Editing an antibody Fv against a DUF1573 domain-containing protein

The target was a DUF1573 domain-containing protein from a Bacteroidota bacterium: MKSRLFALALFLLSLCEINAQAKFVVKDSKKNFGFVKKGEVVKIEYEITNEGNEPLVITGAEISCSCTKVEYSPQPISPGKTIKFYILFDTKTVYDRQDRTLEVLSNDPKGPKTLRYKGIILDKN

The starting Fv, numbered sequentially along each chain, was: VH: QVQLQQSAAELARPGASVKMSCKASGYNFTNFRMHWIKQRPGQGLEWIGYILPGNGDTEYNQKFRDKTTLTADKSSSTAYMQLSSLTSEDSAVYYCARRYIHLLALGYWGQGTLVTVSA VL: QAVVTQESALTTSPGETVTLTCRSSTGAIDEMNYANWVQEKPDHLFTGLIGGFFKRAPGVPARFSGSLIGDKAALTITGAQTEDEAIYFCALRYDPYWVFGGGTKLTVL

This is the structural model for those sequences.
């Protein structure tokens, strides 16, 4: 009886093993911004949740052109909390079908996360 | 461990072209931009551009757009930079570099390739 | 294109605190410039010290810290050591570009 209780306690302790890590989760990683007129700045909203047990810190983004900027709070994201992350896409120098990605860097040990945004730029004329 | 091994020094004449290499190991070559940086003797650093080997996307500093061509060979995990129409201003050490995984910082540098342009 | 300016040389002594600065021709530096500090030692040995949001790179001693001071980015070495003698480059991100400064030669006597 005592040995079974000790073994159960050790087993339950092993089930409580926690990987101390932040976890970057985005509900909808691909956004369609639809049709926009050339020259507009499109603001695309993402919801980022920290599903880990350590504070999630966004440390930057890999952006491929000057047409794209990001806007987000630099503050750590508490476990279980959701924040808004914005892509600001300037359509002044782009045209037609757009399908773009960027990588968001953080302390999530699984590495960078990809955000995708797509849509169609209409001519002014 | 991430390693960037660059090709040997180049001696070239004005008007010629050179192509140097940066062989990557210790990571998935296709997933990271490879940056190229120029250092002239006694001068600072100049960012030349990058290539993303996975899809071939490139971006150039406008100063180098007509001077440089960045390519990559995924099968050999090797990035290349070609310099064309060489002048004495192209005499420099050229580095390849990659960022850290979790930090926007150029943390991994090759040992550099010296290019000397001499008449 | 932006011009990034640094002190050409600074001298300090072991145990002293020294601050290197980095200025942009385009105006005040902020967190979205992801100010970087890179160390060059002989022979062309480059090490990233400070990355975006002033985070120390892995394995970098705690005596190195990054910050904003007024309109400039700063690298502070608290308790400088003789092995800190090197050239220090500031780099700023203007997406997707990096712009480097001319470098500061730090002498530790």
């Amino acid at each position: 009886m005592k040995s079974r209780l000790f073994a159960l306690a050790l087993f339950l302790l092993s089930l409580c093993e926690i990987n101390a890590q932040a976890k970057f989760v985005v509900k909808d990683s691909k956004k369609n911004f639809g049709f926009v007129k050339k020259g507009e700045v499109v603001k695309i909203e993402y919801e980022i949740t920290n599903e880990g047990n350590e504070p999630l810190v966004i440390t930057g983004a890999e952006i491929s052109c000057s047409c794209t900027k990001v806007e987000y709070s630099p503050q750590p994201i508490s476990p279980g909390k959701t924040i808004k992350f914005y892509i600001l896409f300037d359509t002044k120098t782009v045209y037609d079908r757009q399908d773009r990605t960027l990588e968001v860097l953080s302390n999530d040990p699984k590495g960078p996360k990809t955000l995708r945004y797509k849509g169609i730029i209409l001519d002014k004329n | 461990q991430v390693q960037l091994q660059q090709s040997a020094a180049e001696l070239a004449r004005p008007g010629a072209s050179v192509k140097m290499s940066c062989k990557a190991s210790g990571y998935n070559f296709t997933n990271f931009r490879m940056h190229w940086i120029k250092q002239r003797p006694g001068q600072g650093l100049e960012w030349i551009g990058y290539i993303l080997p996975g899809n071939g996307d490139t971006e150039y500093n406008q100063k180098f757009r007509d001077k440089t061509t960045l390519t990559a060979d995924k099968s050999s995990s090797t990035a290349y930079m070609q310099l064309s129409s060489l002048t004495s201003e192209d005499s420099a050490v050229y580095y390849c570099a990659r960022r850290y995984i979790h930090l926007l910082a150029l943390g991994y540098w090759g040992q550099g390739t010296l290019v000397t342009v001499s008449a | 294109q932006a011009v990034v300016t640094q002190e050409s040389a600074l001298t300090t002594s072991p145990g002293e605190t020294v601050t290197l600065t980095c200025r942009s021709s385009t105006g005040a530096i902020d967190e979205m410039n992801y100010a970087n500090w890179v160390q060059e030692k002989p022979d062309h040995l480059f090490t990233g010290l400070i990355g975006g949001f002033f985070k120390r790179a892995p394995g970098v001693p705690a005596r190195f810290s990054g910050s904003l001071i007024g309109d400039k980015a700063a690298l502070t070495i608290t308790g400088a050591q003789t092995e800190d003698e090197a050239i220090y480059f500031c780099a700023l991100r203007y997406d997707p570009y990096w712009v480097f400064g001319g470098g500061t030669k730090l002498t530790v006597l």

All structures and changes in binding described here were computed, not measured.

The first variant was heavy R99→S/light D95→A. Heavy R99, in CDR-H3, formed a salt bridge with target E62 and lay against target L105, while light D95, in CDR-L3, rested on target I63. In simulations of the complex, this variant was predicted to bind far less favorably than the incumbent, the starting design. No reliable binding mode emerged. Serine has neither the reach nor the charge to pair with E62, a plausible cause, although the alanine may have contributed.

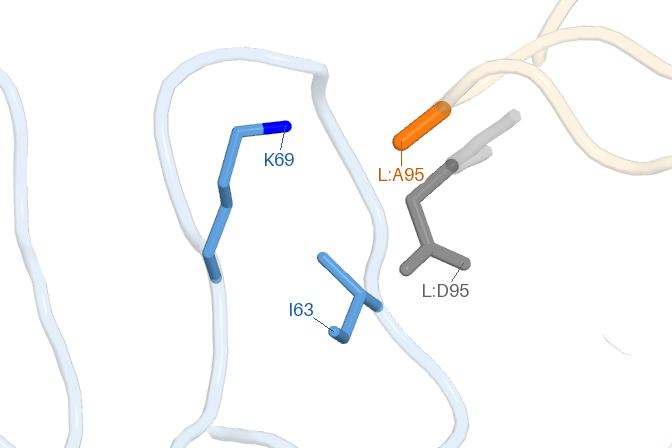
Light D95→A near target I63 and K69, laid onto the incumbent's pose, with the old side chain gray, the new one orange and target residues blue. In every panel, a dashed line is a polar contact in that particular model; some don't hold up in repeat predictions, and the text doesn't count them.

Heavy L104→F/light D95→F put aromatic rings in place of the CDR-H3 leucine that met target L105 and the aspartate beside target I63. The swap gave a much weaker predicted binder, whose position on the target was uncertain. Either ring might have been too bulky for its site.

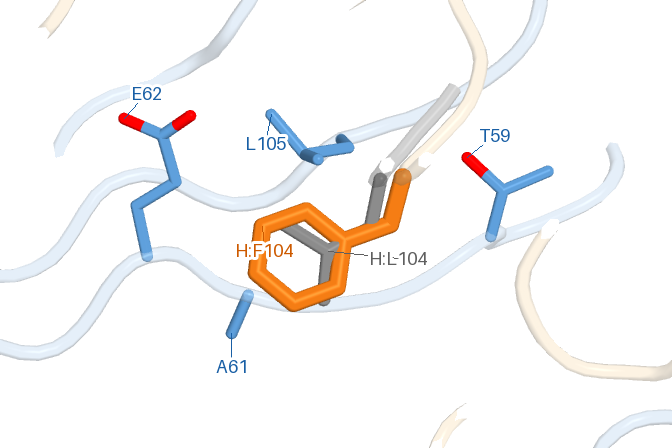
Heavy L104→F with target T59, A61, E62 and L105.

Heavy L104→A, made alone, shortened that same leucine against target L105 to a methyl group. The mutant was expected to bind much less avidly than the incumbent. It could not be placed with confidence, which suggested that the hydrophobic contact between the leucines helped anchor the complex and that alanine was too short to supply it.

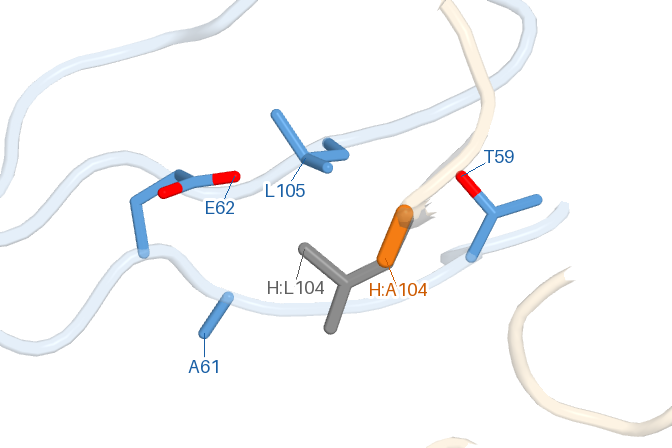
Heavy L104→A with target T59, A61, E62 and L105.

Heavy Y50→L/heavy R99→V replaced a CDR-H2 tyrosine, hydrogen-bonded to the backbone of target S64, and the arginine paired with target E62. Predicted binding after these edits was far weaker. The model found no convincing arrangement of the complex. Aliphatic side chains can make neither polar interaction, but the two losses could not be weighed separately.

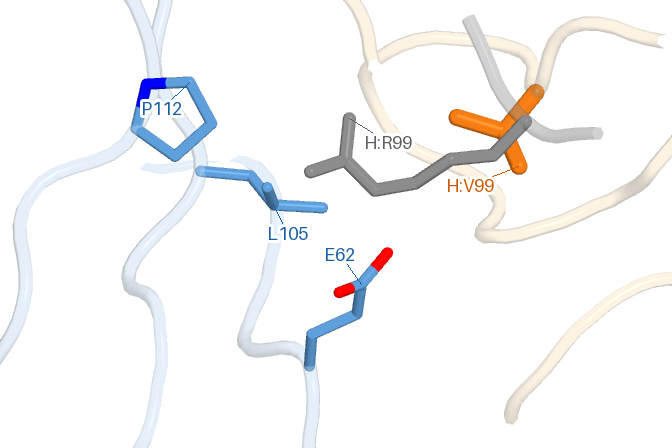
Heavy R99→V with target E62, L105 and P112.

In heavy R33→N/heavy L104→H, the leucine touching target L105 changed along with a CDR-H1 arginine that both salt-bridged to target E62 and hydrogen-bonded to the backbone of target I63. Against the incumbent, predicted binding was much weaker, and no dependable pose came with it. Asparagine is short and neutral, and histidine brings polarity to a greasy contact, so either could have been responsible.

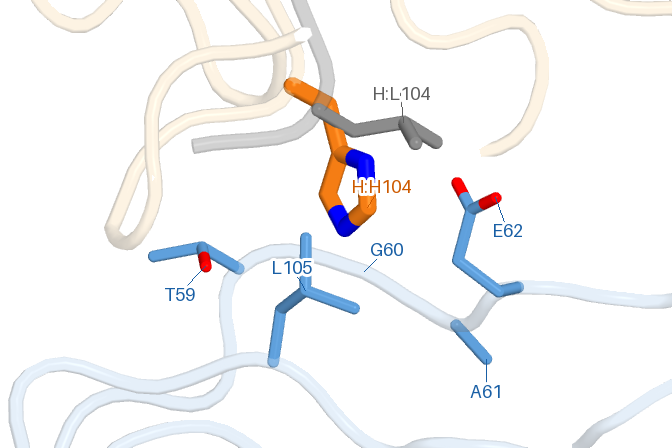
Heavy L104→H, laid onto the incumbent's pose, with target T59, G60, A61, E62 and L105.

Heavy Y50→D/heavy R99→H again altered the partners of the target's S64 backbone and E62 side chain. The variant was computed to bind far less favorably than the incumbent, without settling into a clear orientation. Histidine is shorter than arginine and mostly uncharged at neutral pH, so it was probably a poor partner for E62, and the aspartate added negative charge to a binder facing that acidic residue.

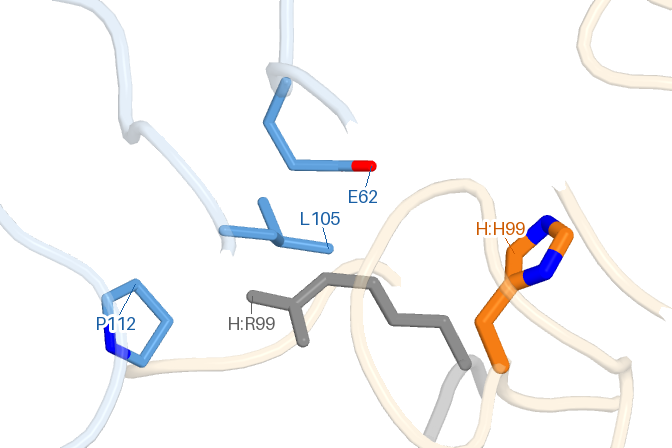
Heavy R99→H, laid onto the incumbent's pose, with target E62, L105 and P112.

Heavy Y50→S/light P96→M changed residues that met the same target loop: the tyrosine bonded to S64, and the CDR-L3 proline lay along S64, C65 and S66. With these swapped in, the Fv became a much weaker binder in the model. Its docking was unresolved. Serine keeps a hydroxyl but lacks tyrosine's reach, and methionine might have crowded the loop, though neither effect was isolated.

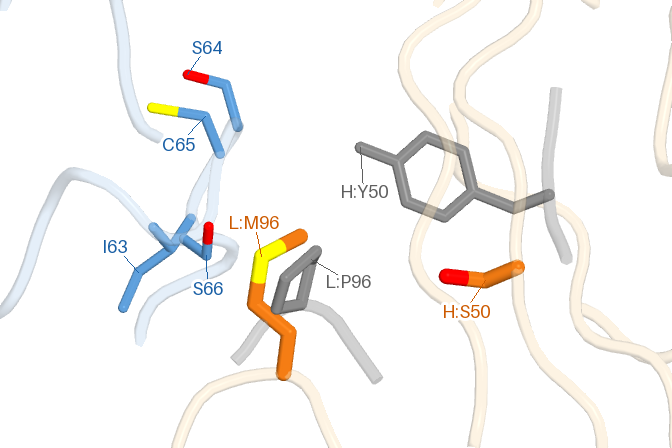
Light P96→M and heavy Y50→S with target I63, S64, C65 and S66.

Heavy H102→Y enlarged a CDR-H3 residue that hydrogen-bonded through its own backbone to target T59, bonded to the backbone of target S106, and leaned on target P109. This mutant was predicted to bind less avidly than the incumbent. The tyrosine kept the T59 bond and made one to the P109 backbone, but gave up the S106 bond and the packing against P109. The smaller imidazole apparently fitted better where that strand runs into a loop.

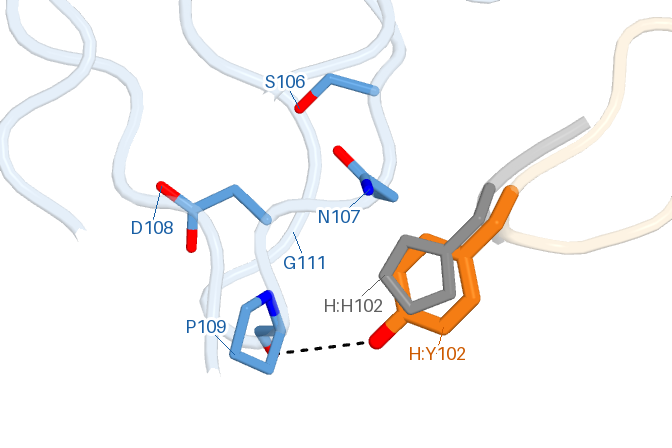
Heavy H102→Y with target S106, N107, D108, P109 and G111.

Heavy L103→I/light D95→L involved a CDR-H3 leucine that only grazed target T59 and L105, and the aspartate on target I63. Computed binding afterward was far weaker, and the pose was too uncertain to read contacts from. Leucine beside an isoleucine sounds harmless, so the old contacts offered little explanation. Light 95 may have needed a polar residue, or branching nearer the backbone at heavy 103 may have distorted CDR-H3.

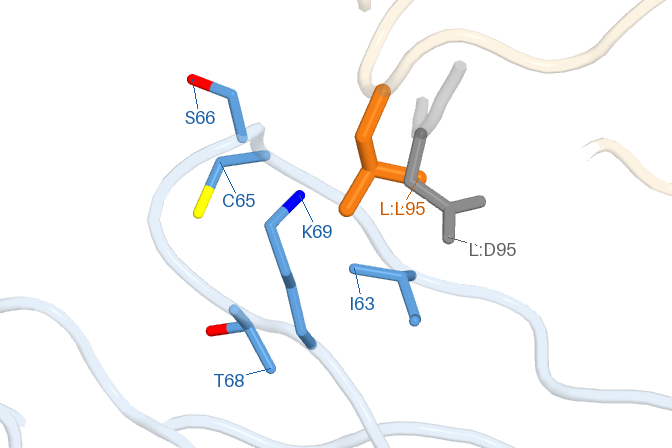
Light D95→L, laid onto the incumbent's pose, with target I63, C65, S66, T68 and K69.

Heavy N55→D added a negative charge at a CDR-H2 position with no persistent contact with the target. Compared with the incumbent, it came out much weaker in the prediction. No trustworthy complex was obtained, and the contacts did not explain why. An effect on loop shape or long-range electrostatics was possible.

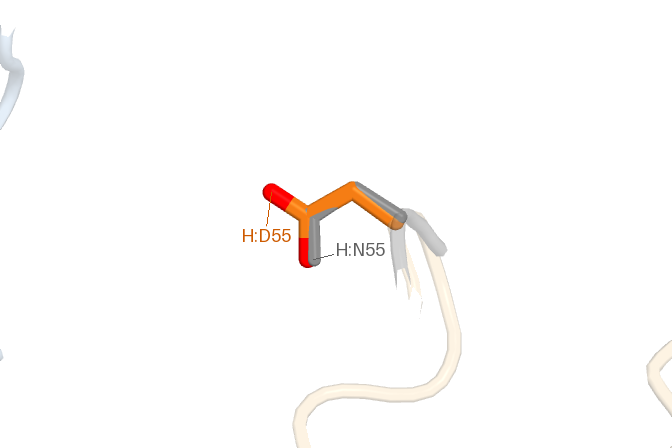
Heavy N55→D, laid onto the incumbent's pose, with no target residue near enough to draw.

Light E31→L/light K55→L replaced two charged residues. The CDR-L1 glutamate had no lasting hold on the target, and the CDR-L2 lysine just brushed target V57. This variant was predicted to bind more favorably than the incumbent and took its place. Light L31 now nestled against target P74, and light L55 against target T59. The proline ring and the threonine methyl both offer nonpolar surface, which leucine can cover without the cost of desolvating a charge. That was the likely gain, though its division between the edits was unknown.

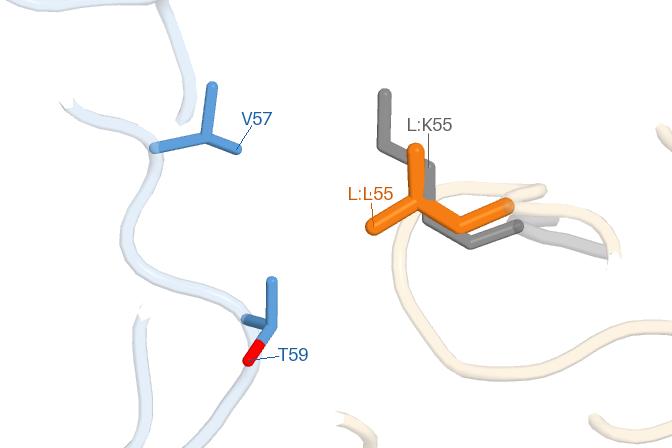
Light K55→L with target V57 and T59.

On that background came heavy I101→P/light F53→L. The CDR-H3 isoleucine had made glancing contact with target L105 and P112, and the CDR-L2 phenylalanine had lain against target Y72 and P74. Swapping them gave a stronger predicted binder, which became the incumbent. Neither new residue touched the target consistently. Heavy R99 also stopped packing against target E62, although their salt bridge survived, and light R93 lost a salt bridge to that glutamate. The contacts therefore did not account for the gain. Proline may have stiffened CDR-H3 in a useful shape, but it was never tried alone.

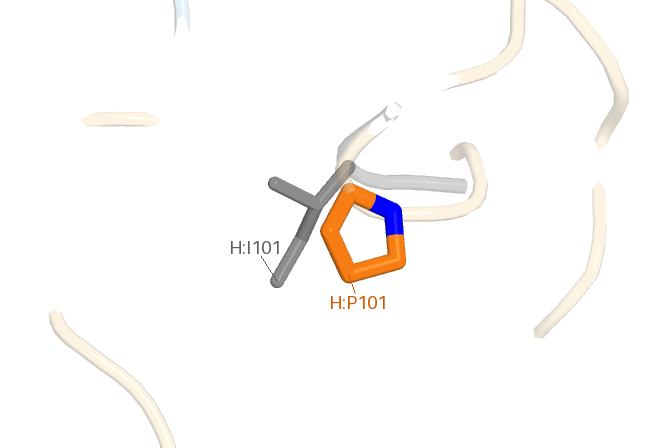
Heavy I101→P, with no target residue near enough to draw.

Light D30→T removed the charge from a CDR-L1 residue that had no regular partner on the target. The mutant was expected to bind more avidly than the incumbent, and it was carried forward. The threonine found no partner either, and light Y34 lost its hydrogen bond to target Y72. Any benefit was presumably indirect, perhaps through loop conformation or reduced negative charge.

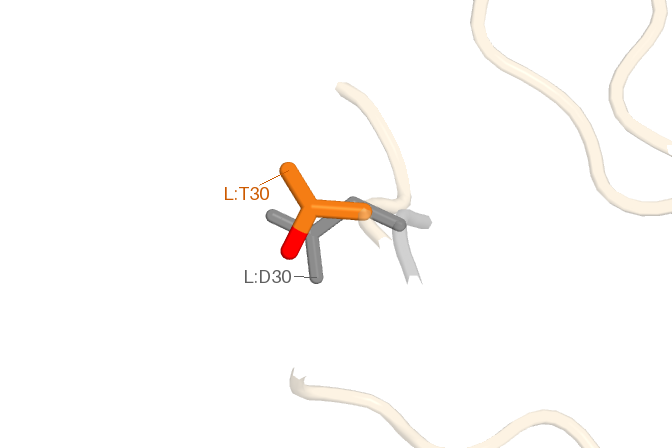
Light D30→T, with no target residue near enough to draw.

Heavy L104→T changed a leucine that by then sat against target G60, E62 and L105. Modelled binding after the edit was far weaker. Threonine only skimmed target T59, G60 and L105, and light D95 came off target I63, although the bond between light Y34 and target Y72 returned. As with alanine, the side chain seemed too small to fill the space over these strands.

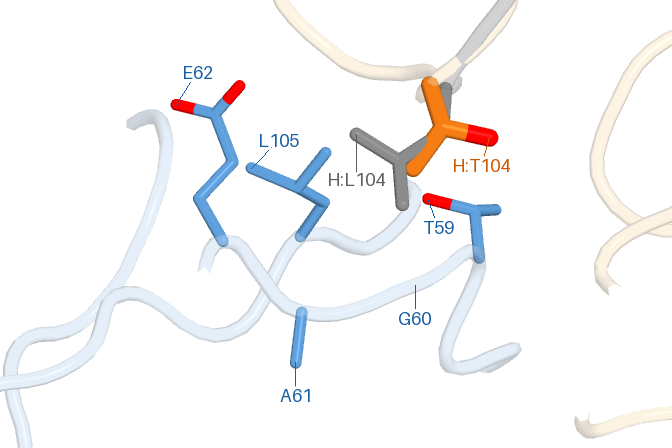
Heavy L104→T with target T59, G60, A61, E62 and L105.

Light P96→S replaced the proline lying along target S64, C65 and S66. Set against the incumbent, it was predicted to be about equivalent and was not kept. Serine still met S64 and C65, while light D95 moved from target I63 to S66 and formed a salt bridge with target K69. Light Y34 also regained its bond to target Y72. These gains and losses appeared to cancel, so proline itself did not seem essential.

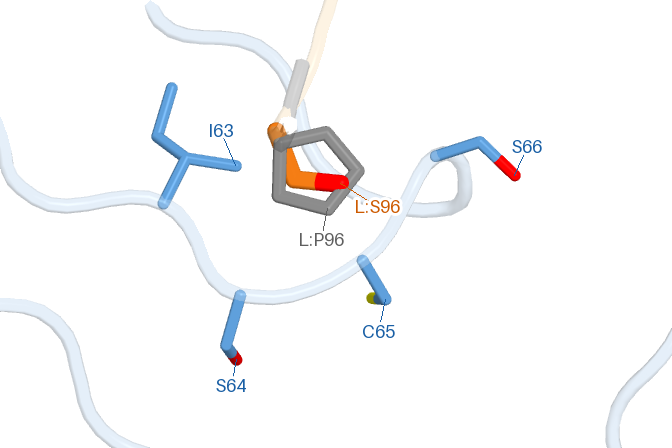
Light P96→S with target I63, S64, C65 and S66.

The best design overall thus carried heavy I101→P and light D30→T/E31→L/F53→L/K55→L. It was predicted to bind far better than the start, with a confidently modelled interface: VH: QVQLQQSAAELARPGASVKMSCKASGYNFTNFRMHWIKQRPGQGLEWIGYILPGNGDTEYNQKFRDKTTLTADKSSSTAYMQLSSLTSEDSAVYYCARRYPHLLALGYWGQGTLVTVSA VL: QAVVTQESALTTSPGETVTLTCRSSTGAITLMNYANWVQEKPDHLFTGLIGGLFLRAPGVPARFSGSLIGDKAALTITGAQTEDEAIYFCALRYDPYWVFGGGTKLTVL

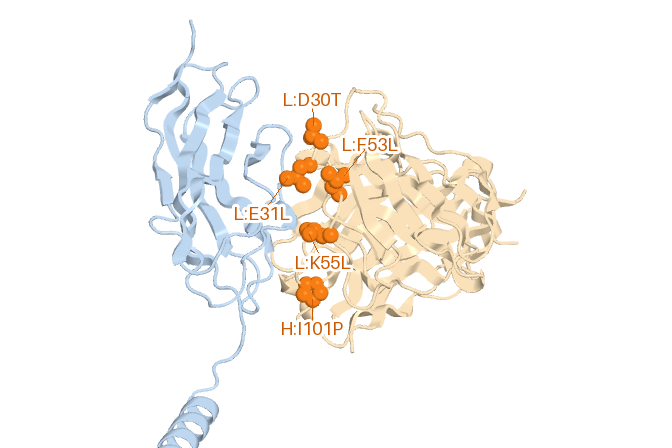
The whole final complex, with the target pale blue, the binder pale orange and the side chains that differ from the start as orange spheres.

The predictions favored a binder built around the target's T59 to E62 strand and neighboring L105. Arginines at heavy 33 and 99 paired with E62, and every variant lacking one fared badly, though always with a second edit present. The clearest preferences were for leucine at heavy 104, covering target G60, E62 and L105, and for histidine over tyrosine at heavy 102, beside target S106 and P109. Around this core, the models favored nonpolar side chains: light L31, M32 and F54 over the target's V70, Y72 and P74 patch, light Y34 on target G60, and light L55 on target T59. Light R93 bonded to the target's A61 backbone, while the target's I63 to S66 loop was met by light D95 and a small residue, proline or serine, at light 96.

The predictions argued against shrinking heavy L104, placing aspartate at heavy 55, or restoring the charged residues at light 30, 31 and 55. Replacing heavy Y50 or making light 95 hydrophobic also looked risky, but that evidence came only from paired edits, and heavy Y50 was not among the final design's contacts.